Nanobody mutations at the surface of a Sphingomonas DUF2218 domain-containing protein

Target, the Sphingomonas DUF2218 domain-containing protein: MTNQCEGRVATASASRYLQQLCKHWSRRFAVEFDAATGRVPFDNGAVLELTAHDDSLALVLSVPTDGNDDRMRGVVEEHLNRFAFREAPLPFEWQEWKVNGHD

Starting nanobody, numbered sequentially along the chain: EVQLVESGGGLVQPGGSLRLSCTASGMIGRILTMGWYRQAPGNQRELAATIFSDGDTYYADSVKGRFTISRDKNTVYLQMNSLKPEDTAVYYCHLWVYNRNGRSEDYWGQGTQVTVSS

A model of the two together, with the target as the first chain:
Amino acid sequence: MTNQCEGRVATASASRYLQQLCKHWSRRFAVEFDAATGRVPFDNGAVLELTAHDDSLALVLSVPTDGNDDRMRGVVEEHLNRFAFREAPLPFEWQEWKVNGHD
Amino acid sequence: EVQLVESGGGLVQPGGSLRLSCTASGMIGRILTMGWYRQAPGNQRELAATIFSDGDTYYADSVKGRFTISRDKNTVYLQMNSLKPEDTAVYYCHLWVYNRNGRSEDYWGQGTQVTVSS
């Protein structure tokens, strides 16, 4: 059971930030990425998925139901803002947390 | 008001070492990240090193293995070893702070000059 939060950042540099972030976390986690998509499996069971569009960076953050939702969102924001310092703070638009896989 | 006090810059010979420090004071919320950026003449400002609120660190490839970032509460340090002429730049302290309104704000130091020259 996970909680899932979709986010979006308006930026013309989505692919650059995606690649910088994924390259950074590849040192610690089993990250898979290219110029358009990325997947970061954290060691606490959370997963970040990234998709780069021409005018935005789409984010999907999945977090196990253990109370770390806002902390993990903060971790993502800290790292992206650091790589995107010329336009930081980035205009994150997060949707509400939803329970993943409701059937 | 938040104030950043930077120190530790100066002139040093190639191969030498310097230690930069930056202390944040004033009415500070929760500090999230602290780090150092640098700007050489004619270049854009670039990230050199960062320490995140969870203890993760980042180093630019050009300084990795030579620079070490560390943090003690409101003070961030950059130990710079094996300095090269290409490390010559103004080094800026930068921090992100989380305030009570759920908004983050950033602050920049005034910059400290590091010159590596024989």
């Amino acid at each position: 059971m996970t909680n899932q939060c979709e986010g979006r950042v308006a930026t013309a540099s989505a692919s650059r930030y995606l690649q910088q972030l994924c390259k950074h976390w590849s040192r610690r986690f089993a990250v898979e990425f290219d110029a358009a998509t990325g997947r970061v499996p954290f060691d606490n069971g959370a997963v970040l998925e990234l998709t780069a569009h021409d005018d935005s960076l789409a984010l999907v953050l999945s977090v196990p139901t253990d109370g770390n939702d806002d902390r993990m969102r903060g971790v993502v924001e800290e790292h992206l803002n650091r790589f995107a310092f010329r336009e930081a703070p980035l205009p994150f638009e997060w949707q509400e947390w939803k329970v993943n896989g409701h059937d | 008001e938040v104030q950043l006090v930077e120190s530790g810059g100066g002139l040093v010979q190639p191969g030498g070492s310097l230690r930069l420090s930056c202390t944040a004071s004033g009415m500070i919320g929760r500090i999230l990240t602290m780090g150092w950026y640098r700007q050489a003449p004619g270049n854009q400002r670039e990230l050199a090193a960062t320490i995140f609120s969870d203890g993760d660190t980042y180093y630019a490839d050009s300084v990795k293995g030579r620079f070490t970032i560390s943090r003690d509460k409101n003070t961030v340090y950059l130990q710079m070893n094996s300095l090269k002429p290409e490390d010559t730049a103004v080094y800026y302290c930068h921090l992100w702070v989380y305030n009570r309104n759920g908004r983050s704000e950033d602050y920049w130091g005034q910059g400290t000059q590091v010159t590596v020259s024989s």

All structures and binding effects described here were predicted by computation, and none was measured experimentally.

1. The first variant put arginine in place of the binder's Leu32, which lay against target Glu78, and lysine in place of Asp56, which hydrogen-bonded to target His24 and His79 and formed a salt bridge with Arg28. The pair was computed to be strongly unfavorable. No reliable binding pose emerged, possibly because Lys56 would repel Arg28, although Arg32 may have contributed. The starting design remained the current lead.

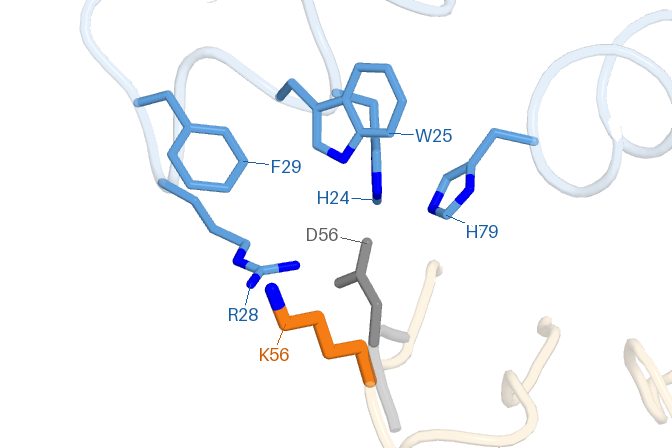
Lysine (orange) in place of Asp56 (gray), overlaid on the earlier pose, with target His24, Arg28 and His79 (blue). Each close-up shows one of several predicted models, with close polar atoms joined by dashes; some don't hold up in repeat predictions, and the text doesn't count them.

2. Threonine was tried in place of Asp56, the CDR2 partner of target His24, Arg28 and His79. This mutation was computed to be highly unfavorable, leaving the binding mode uncertain. Threonine can hydrogen-bond but is neutral, which suggested that this basic patch needed a carboxylate.

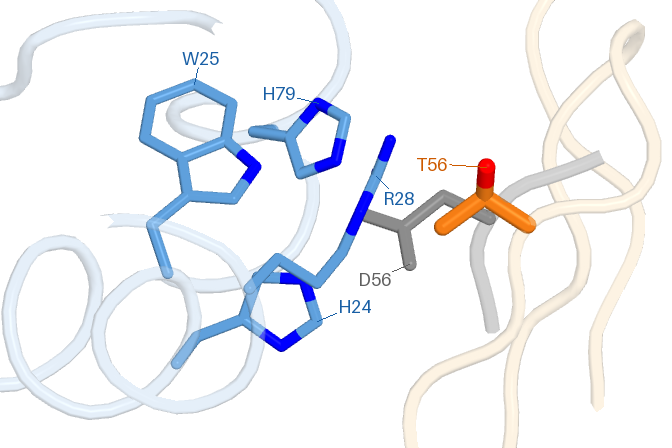
Threonine in place of Asp56, overlaid on the earlier pose, with target His24, Arg28 and His79.

3. Glutamate in place of Gly35, which grazed target Arg82, was combined with phenylalanine in place of Tyr58, which rested against target His24 and Phe83. The variant was computed to be favorable and became the current lead. Glu35 formed a salt bridge with Arg82, while Phe58 kept both ring contacts and also reached Arg82. Binder Thr33 exchanged packing for a hydrogen bond with target Glu78, and binder Arg45 and Trp96 lost contacts with target Arg86 and Asn81, respectively. Charge pairing plausibly helped, but neither mutation was tested alone.

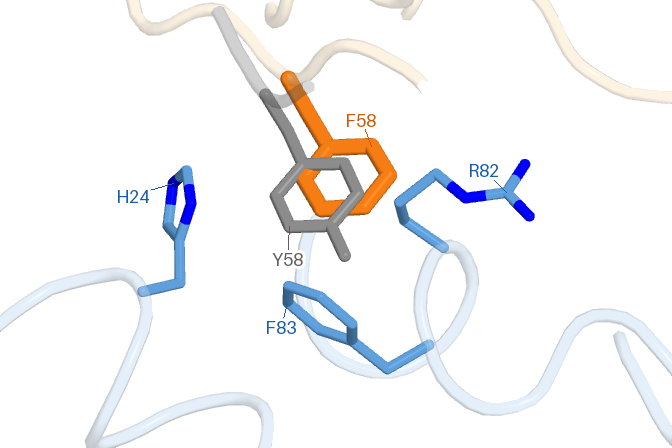
Phenylalanine in place of Tyr58, with target His24, Arg82 and Phe83.

4. Aspartate went in place of Glu35, the salt-bridge partner of target Arg82, and alanine in place of Ser53, which made backbone and side-chain hydrogen bonds with target Glu78. Together they were computed to be strongly unfavorable, and the binder could not be placed reliably. The shorter acid may have fallen short of Arg82, or the serine hydroxyl may have been missed.

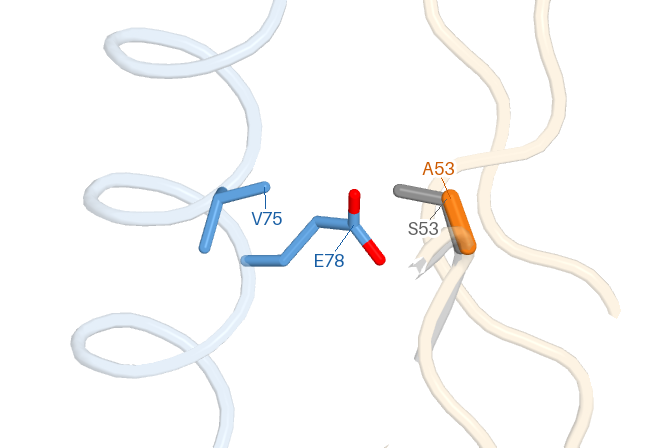
Alanine in place of Ser53, overlaid on the earlier pose, with target Val75 and Glu78.

5. Glycine was put in place of both Glu35, paired with target Arg82, and Phe58, which touched target His24, Arg82 and Phe83. The result was computed to be very unfavorable, with no dependable pose. Since the starting design had tolerated Gly35, losing the aromatic ring at position 58 was the likelier cause.

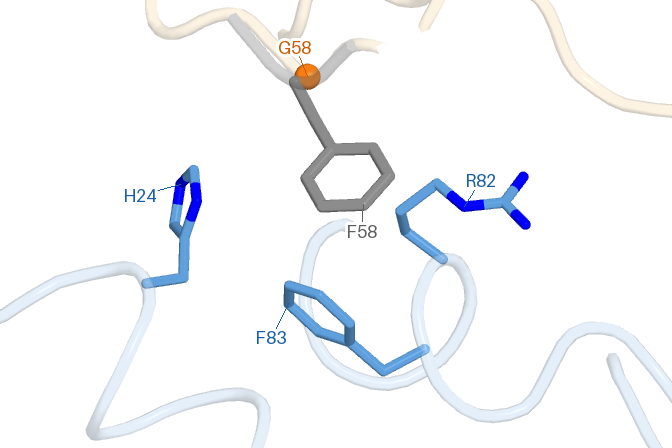
Glycine in place of Phe58, overlaid on the earlier pose, with target His24, Arg82 and Phe83.

6. This variant carried histidine in place of Phe52, which packed against target Glu78, His79 and Arg82, and phenylalanine in place of Asp54, which touched target Val75. It was computed to be highly unfavorable, and its docking was uncertain. Either a more polar ring at 52 or hydrophobic bulk at 54 could have unsettled CDR2.

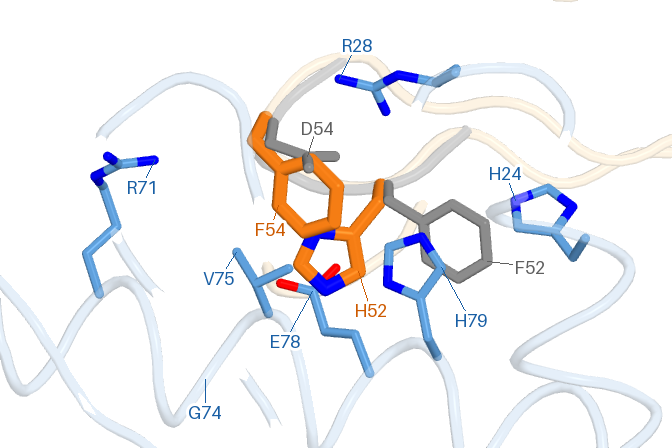
Histidine in place of Phe52 and phenylalanine in place of Asp54, overlaid on the earlier pose, with target Val75, Glu78 and His79.

7. Tryptophan in place of Phe52, the ring against target Glu78, His79 and Arg82, came with leucine in place of Ser53, a hydrogen-bond partner of Glu78. The combination was computed to be strongly unfavorable and yielded no trustworthy complex. Two larger side chains may have crowded the target helix, and leucine offered no hydroxyl.

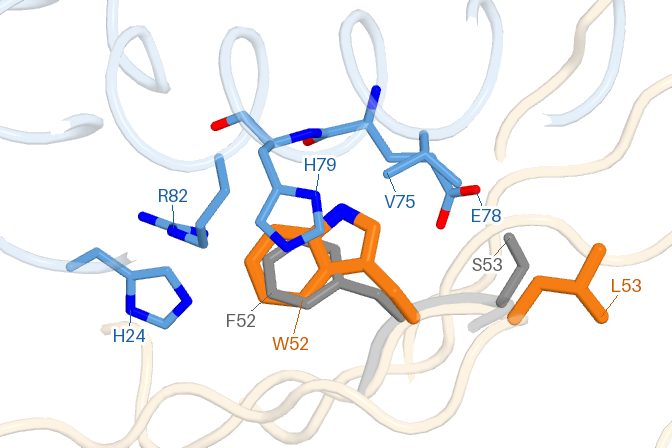
Tryptophan in place of Phe52 and leucine in place of Ser53, overlaid on the earlier pose, with target Glu78, His79 and Arg82.

8. Tyrosine was introduced in place of Thr50, which lay against target Arg82, and histidine in place of Asp54, beside target Val75. These mutations were computed to be very unfavorable, leaving the pose in doubt. Crowding around Arg82 and loss of a negative charge were both plausible causes.

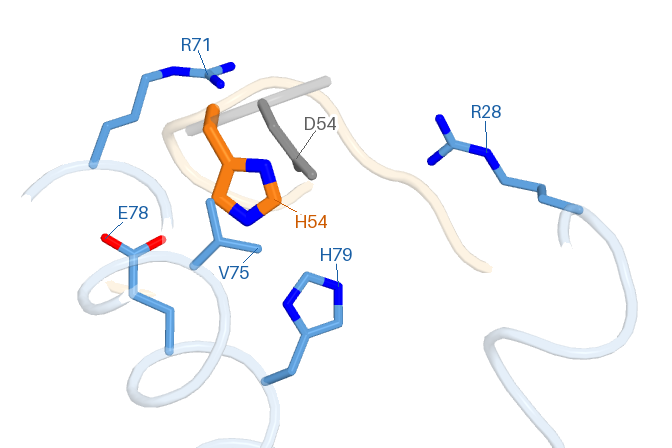
Histidine in place of Asp54, with target Arg28, Arg71 and Val75.

9. Leucine in place of Phe52 altered only the side chain that met target Glu78, His79 and Arg82. The mutation was computed to be strongly unfavorable. No convincing interface was found, suggesting that a branched hydrophobic group could not reproduce the packing of a flat ring.

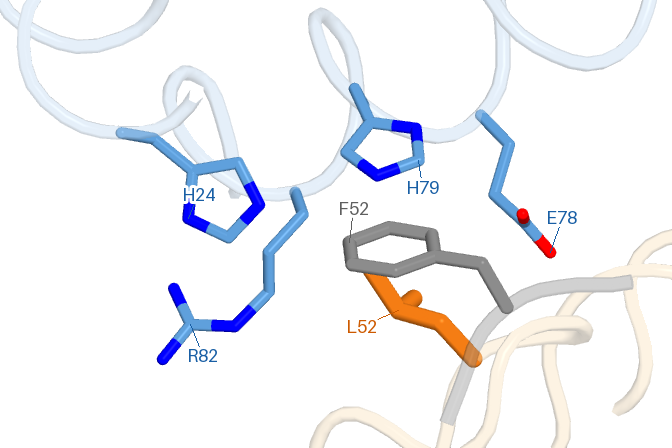
Leucine in place of Phe52, with target Glu78, His79 and Arg82.

10. With asparagine in place of Phe52, at the same contact with target Glu78, His79 and Arg82, the variant was computed to be highly unfavorable. Its binding mode was unresolved. A small polar amide probably covered too little of the helix and was costly to remove from water.

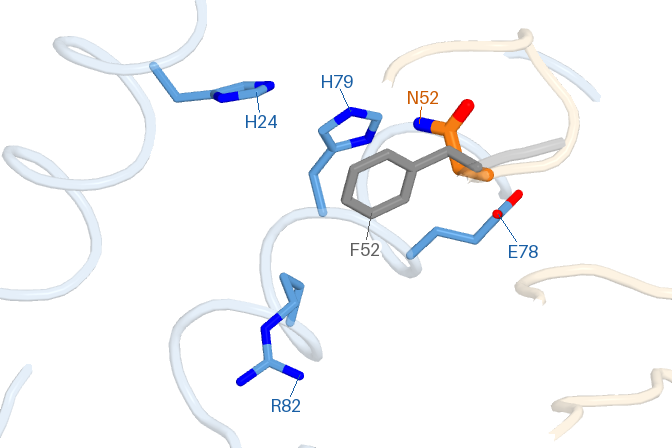
Asparagine in place of Phe52, overlaid on the earlier pose, with target Glu78, His79 and Arg82.

11. Tyrosine in place of Phe52 added a hydroxyl to the ring facing target Glu78, His79 and Arg82. The addition was computed to be very unfavorable and gave no reliable pose. The hydroxyl may have found neither room nor a hydrogen-bond partner.

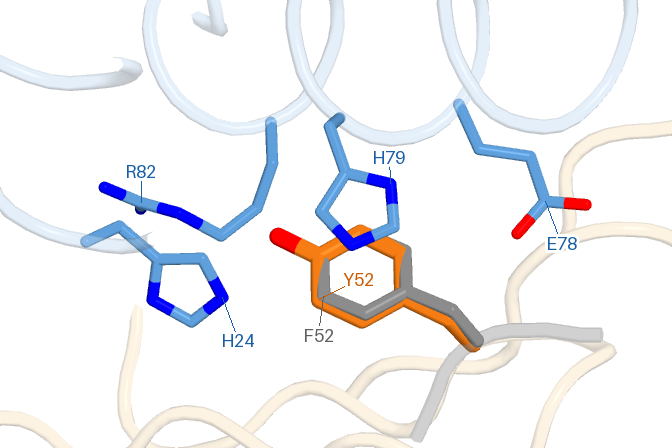
Tyrosine in place of Phe52, with target His24, Glu78, His79 and Arg82.

12. Histidine in place of Phe52, against target Glu78, His79 and Arg82, was now tested alone. It was computed to be strongly unfavorable, with uncertain docking, so it could by itself have accounted for variant 6. The smaller, polar ring presumably packed less well.

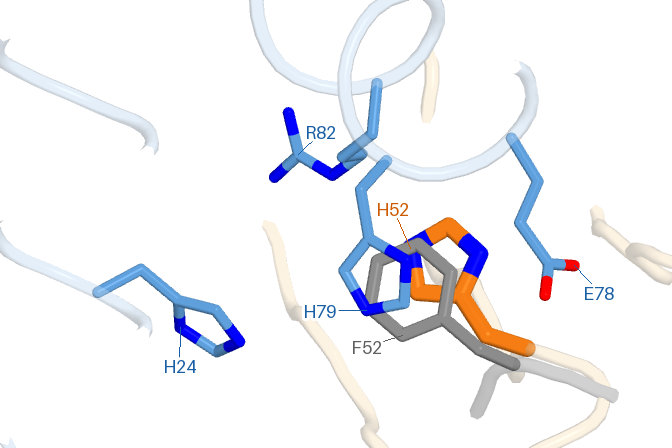
Histidine in place of Phe52, with target Glu78, His79 and Arg82.

13. Serine stood in place of Phe52, which covered target Glu78, His79 and Arg82, and tryptophan in place of Asp56, which in the current lead bonded to target His24, Trp25, Arg28 and His79. The pair was computed to be highly unfavorable, and no dependable complex resulted. Lost ring packing, lost carboxylate bonds or both could have been responsible.

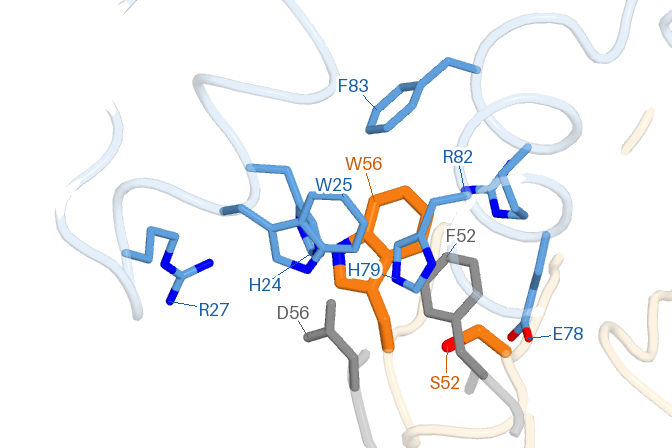
Tryptophan in place of Asp56 and serine in place of Phe52, with target His24, Trp25, His79 and Arg82.

14. Tyrosine in place of Phe52 was joined by glycine in place of Ser53, changing one residue that packed against target Glu78 and another that hydrogen-bonded to it. This was computed to be very unfavorable, with an ill-defined pose. Tyrosine alone had behaved likewise, so glycine's effect could not be judged.

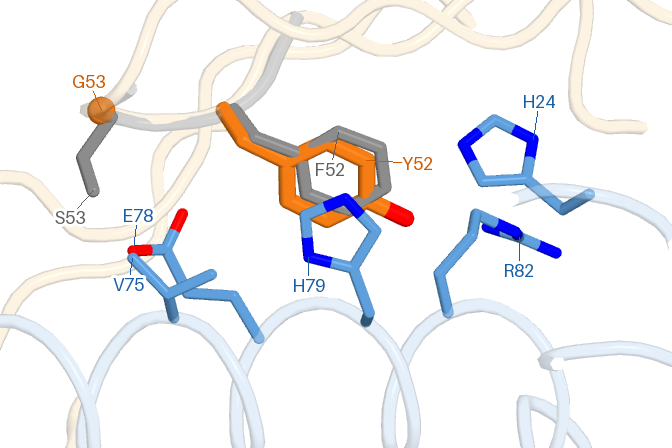
Tyrosine in place of Phe52 and glycine in place of Ser53, overlaid on the earlier pose, with target Glu78, His79 and Arg82.

15. Tryptophan was put in place of Glu35, the acid paired with target Arg82. The exchange was computed to be strongly unfavorable, and the binder found no reliable position. Because uncharged glycine had allowed binding in the starting model, the indole's bulk probably mattered beyond the lost salt bridge.

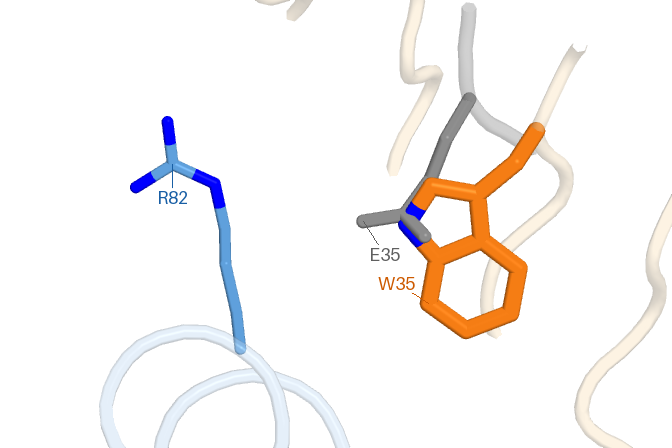
Tryptophan in place of Glu35, with target Arg82.

16. Glycine in place of Asp54 removed a side chain that touched target Val75. The mutation was computed to be highly unfavorable and left the pose unresolved. That modest contact did not readily explain so large an effect; the aspartate may also have shaped CDR2 or complemented nearby target arginines.

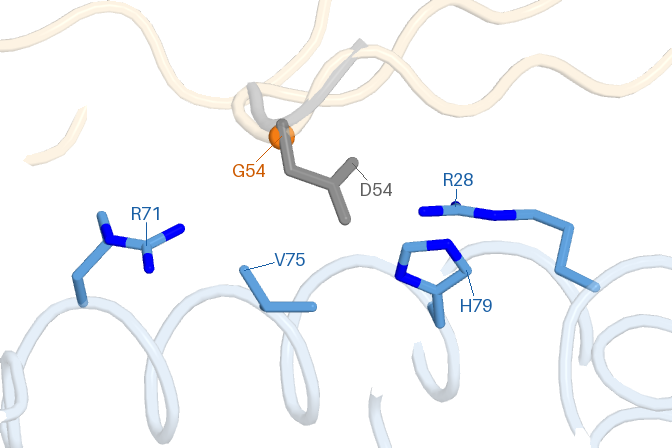
Glycine in place of Asp54, overlaid on the earlier pose, with target Arg28, Arg71 and Val75.

17. Threonine in place of Asp54, beside target Val75, accompanied tyrosine in place of Phe52, against target Glu78, His79 and Arg82. The variant was computed to be very unfavorable and lacked a convincing interface. Tyrosine was probably sufficient cause, and threonine did not compensate.

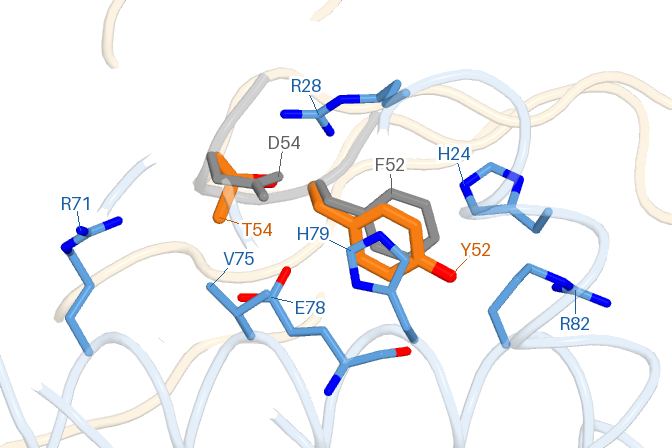
Tyrosine in place of Phe52 and threonine in place of Asp54, overlaid on the earlier pose, with target Val75, Glu78 and His79.

18. Arginine was tried in place of Tyr98, a CDR3 residue with no persistent target contact. The mutation was computed to be strongly favorable, and this variant became the current lead. Arg98 only brushed target Glu77, while binder Trp96 gained packing against target Ala88. These small changes did not fully explain the gain, although longer-range attraction to Glu77 may have contributed.

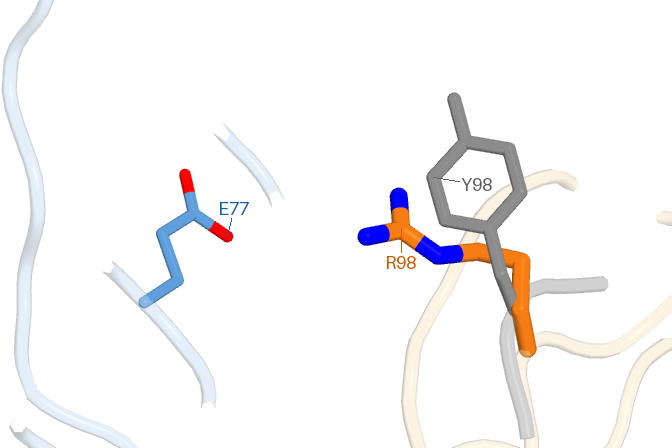
Arginine in place of Tyr98, with target Glu77.

19. Tryptophan in place of Phe52 enlarged the ring that met target Glu78, His79 and Arg82. Against the current lead, it was computed to be highly unfavorable. No trustworthy pose emerged, probably because the indole did not fit the space that phenylalanine filled.

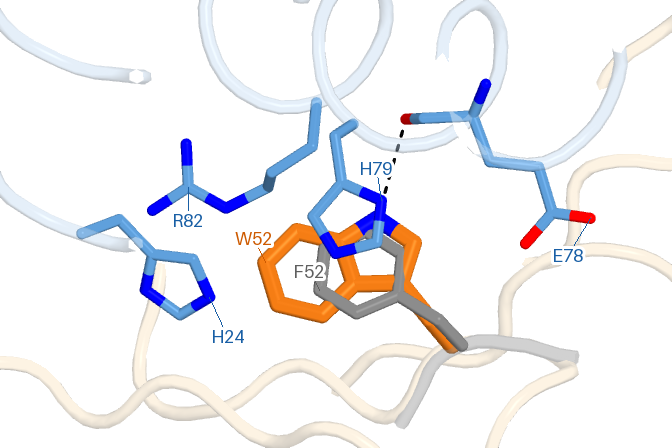
Tryptophan in place of Phe52, with target Glu78, His79 and Arg82.

The best design was variant 18, carrying Glu35, Phe58 and Arg98. It was computed to be far more favorable than the start, and its interface was predicted with confidence.

Final nanobody: EVQLVESGGGLVQPGGSLRLSCTASGMIGRILTMEWYRQAPGNQRELAATIFSDGDTFYADSVKGRFTISRDKNTVYLQMNSLKPEDTAVYYCHLWVRNRNGRSEDYWGQGTQVTVSS

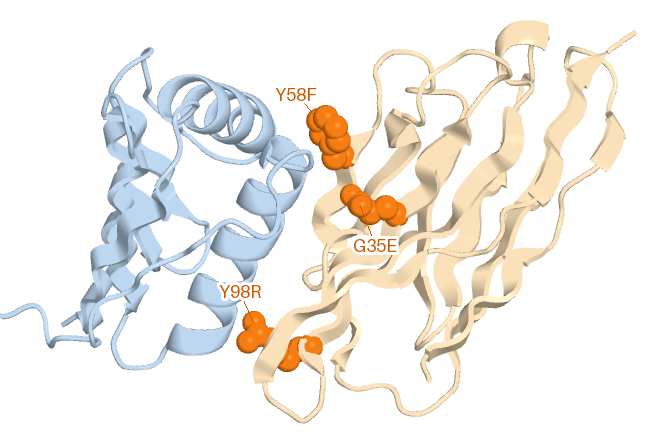
The final complex, with the target pale blue, the binder pale orange and the side chains that differ from the start as orange spheres.

The predictions favored a binder that surrounded target Arg82, with a salt bridge from Glu35, a hydrogen bond from Tyr37 and packing from Leu47, Thr50 and Phe52. In CDR2 they favored a carboxylate at 56 for target His24, Arg28 and His79, aspartate at 54, and an aromatic ring at 58 against target His24 and Phe83. Binder Thr33 and Ser53 supplied hydrogen bonds to target Glu78, though neither was tested alone. Binder Trp96 and Trp108 covered the target loop at Phe85, Ala88 and Pro89, and arginine was preferred to tyrosine at 98, near target Glu77.

Above all, the predictions favored keeping phenylalanine at 52, where smaller, larger and more polar replacements all fared badly. They also argued against removing the acids at 54 and 56, stripping the ring from 58, or placing a bulky aromatic at 35.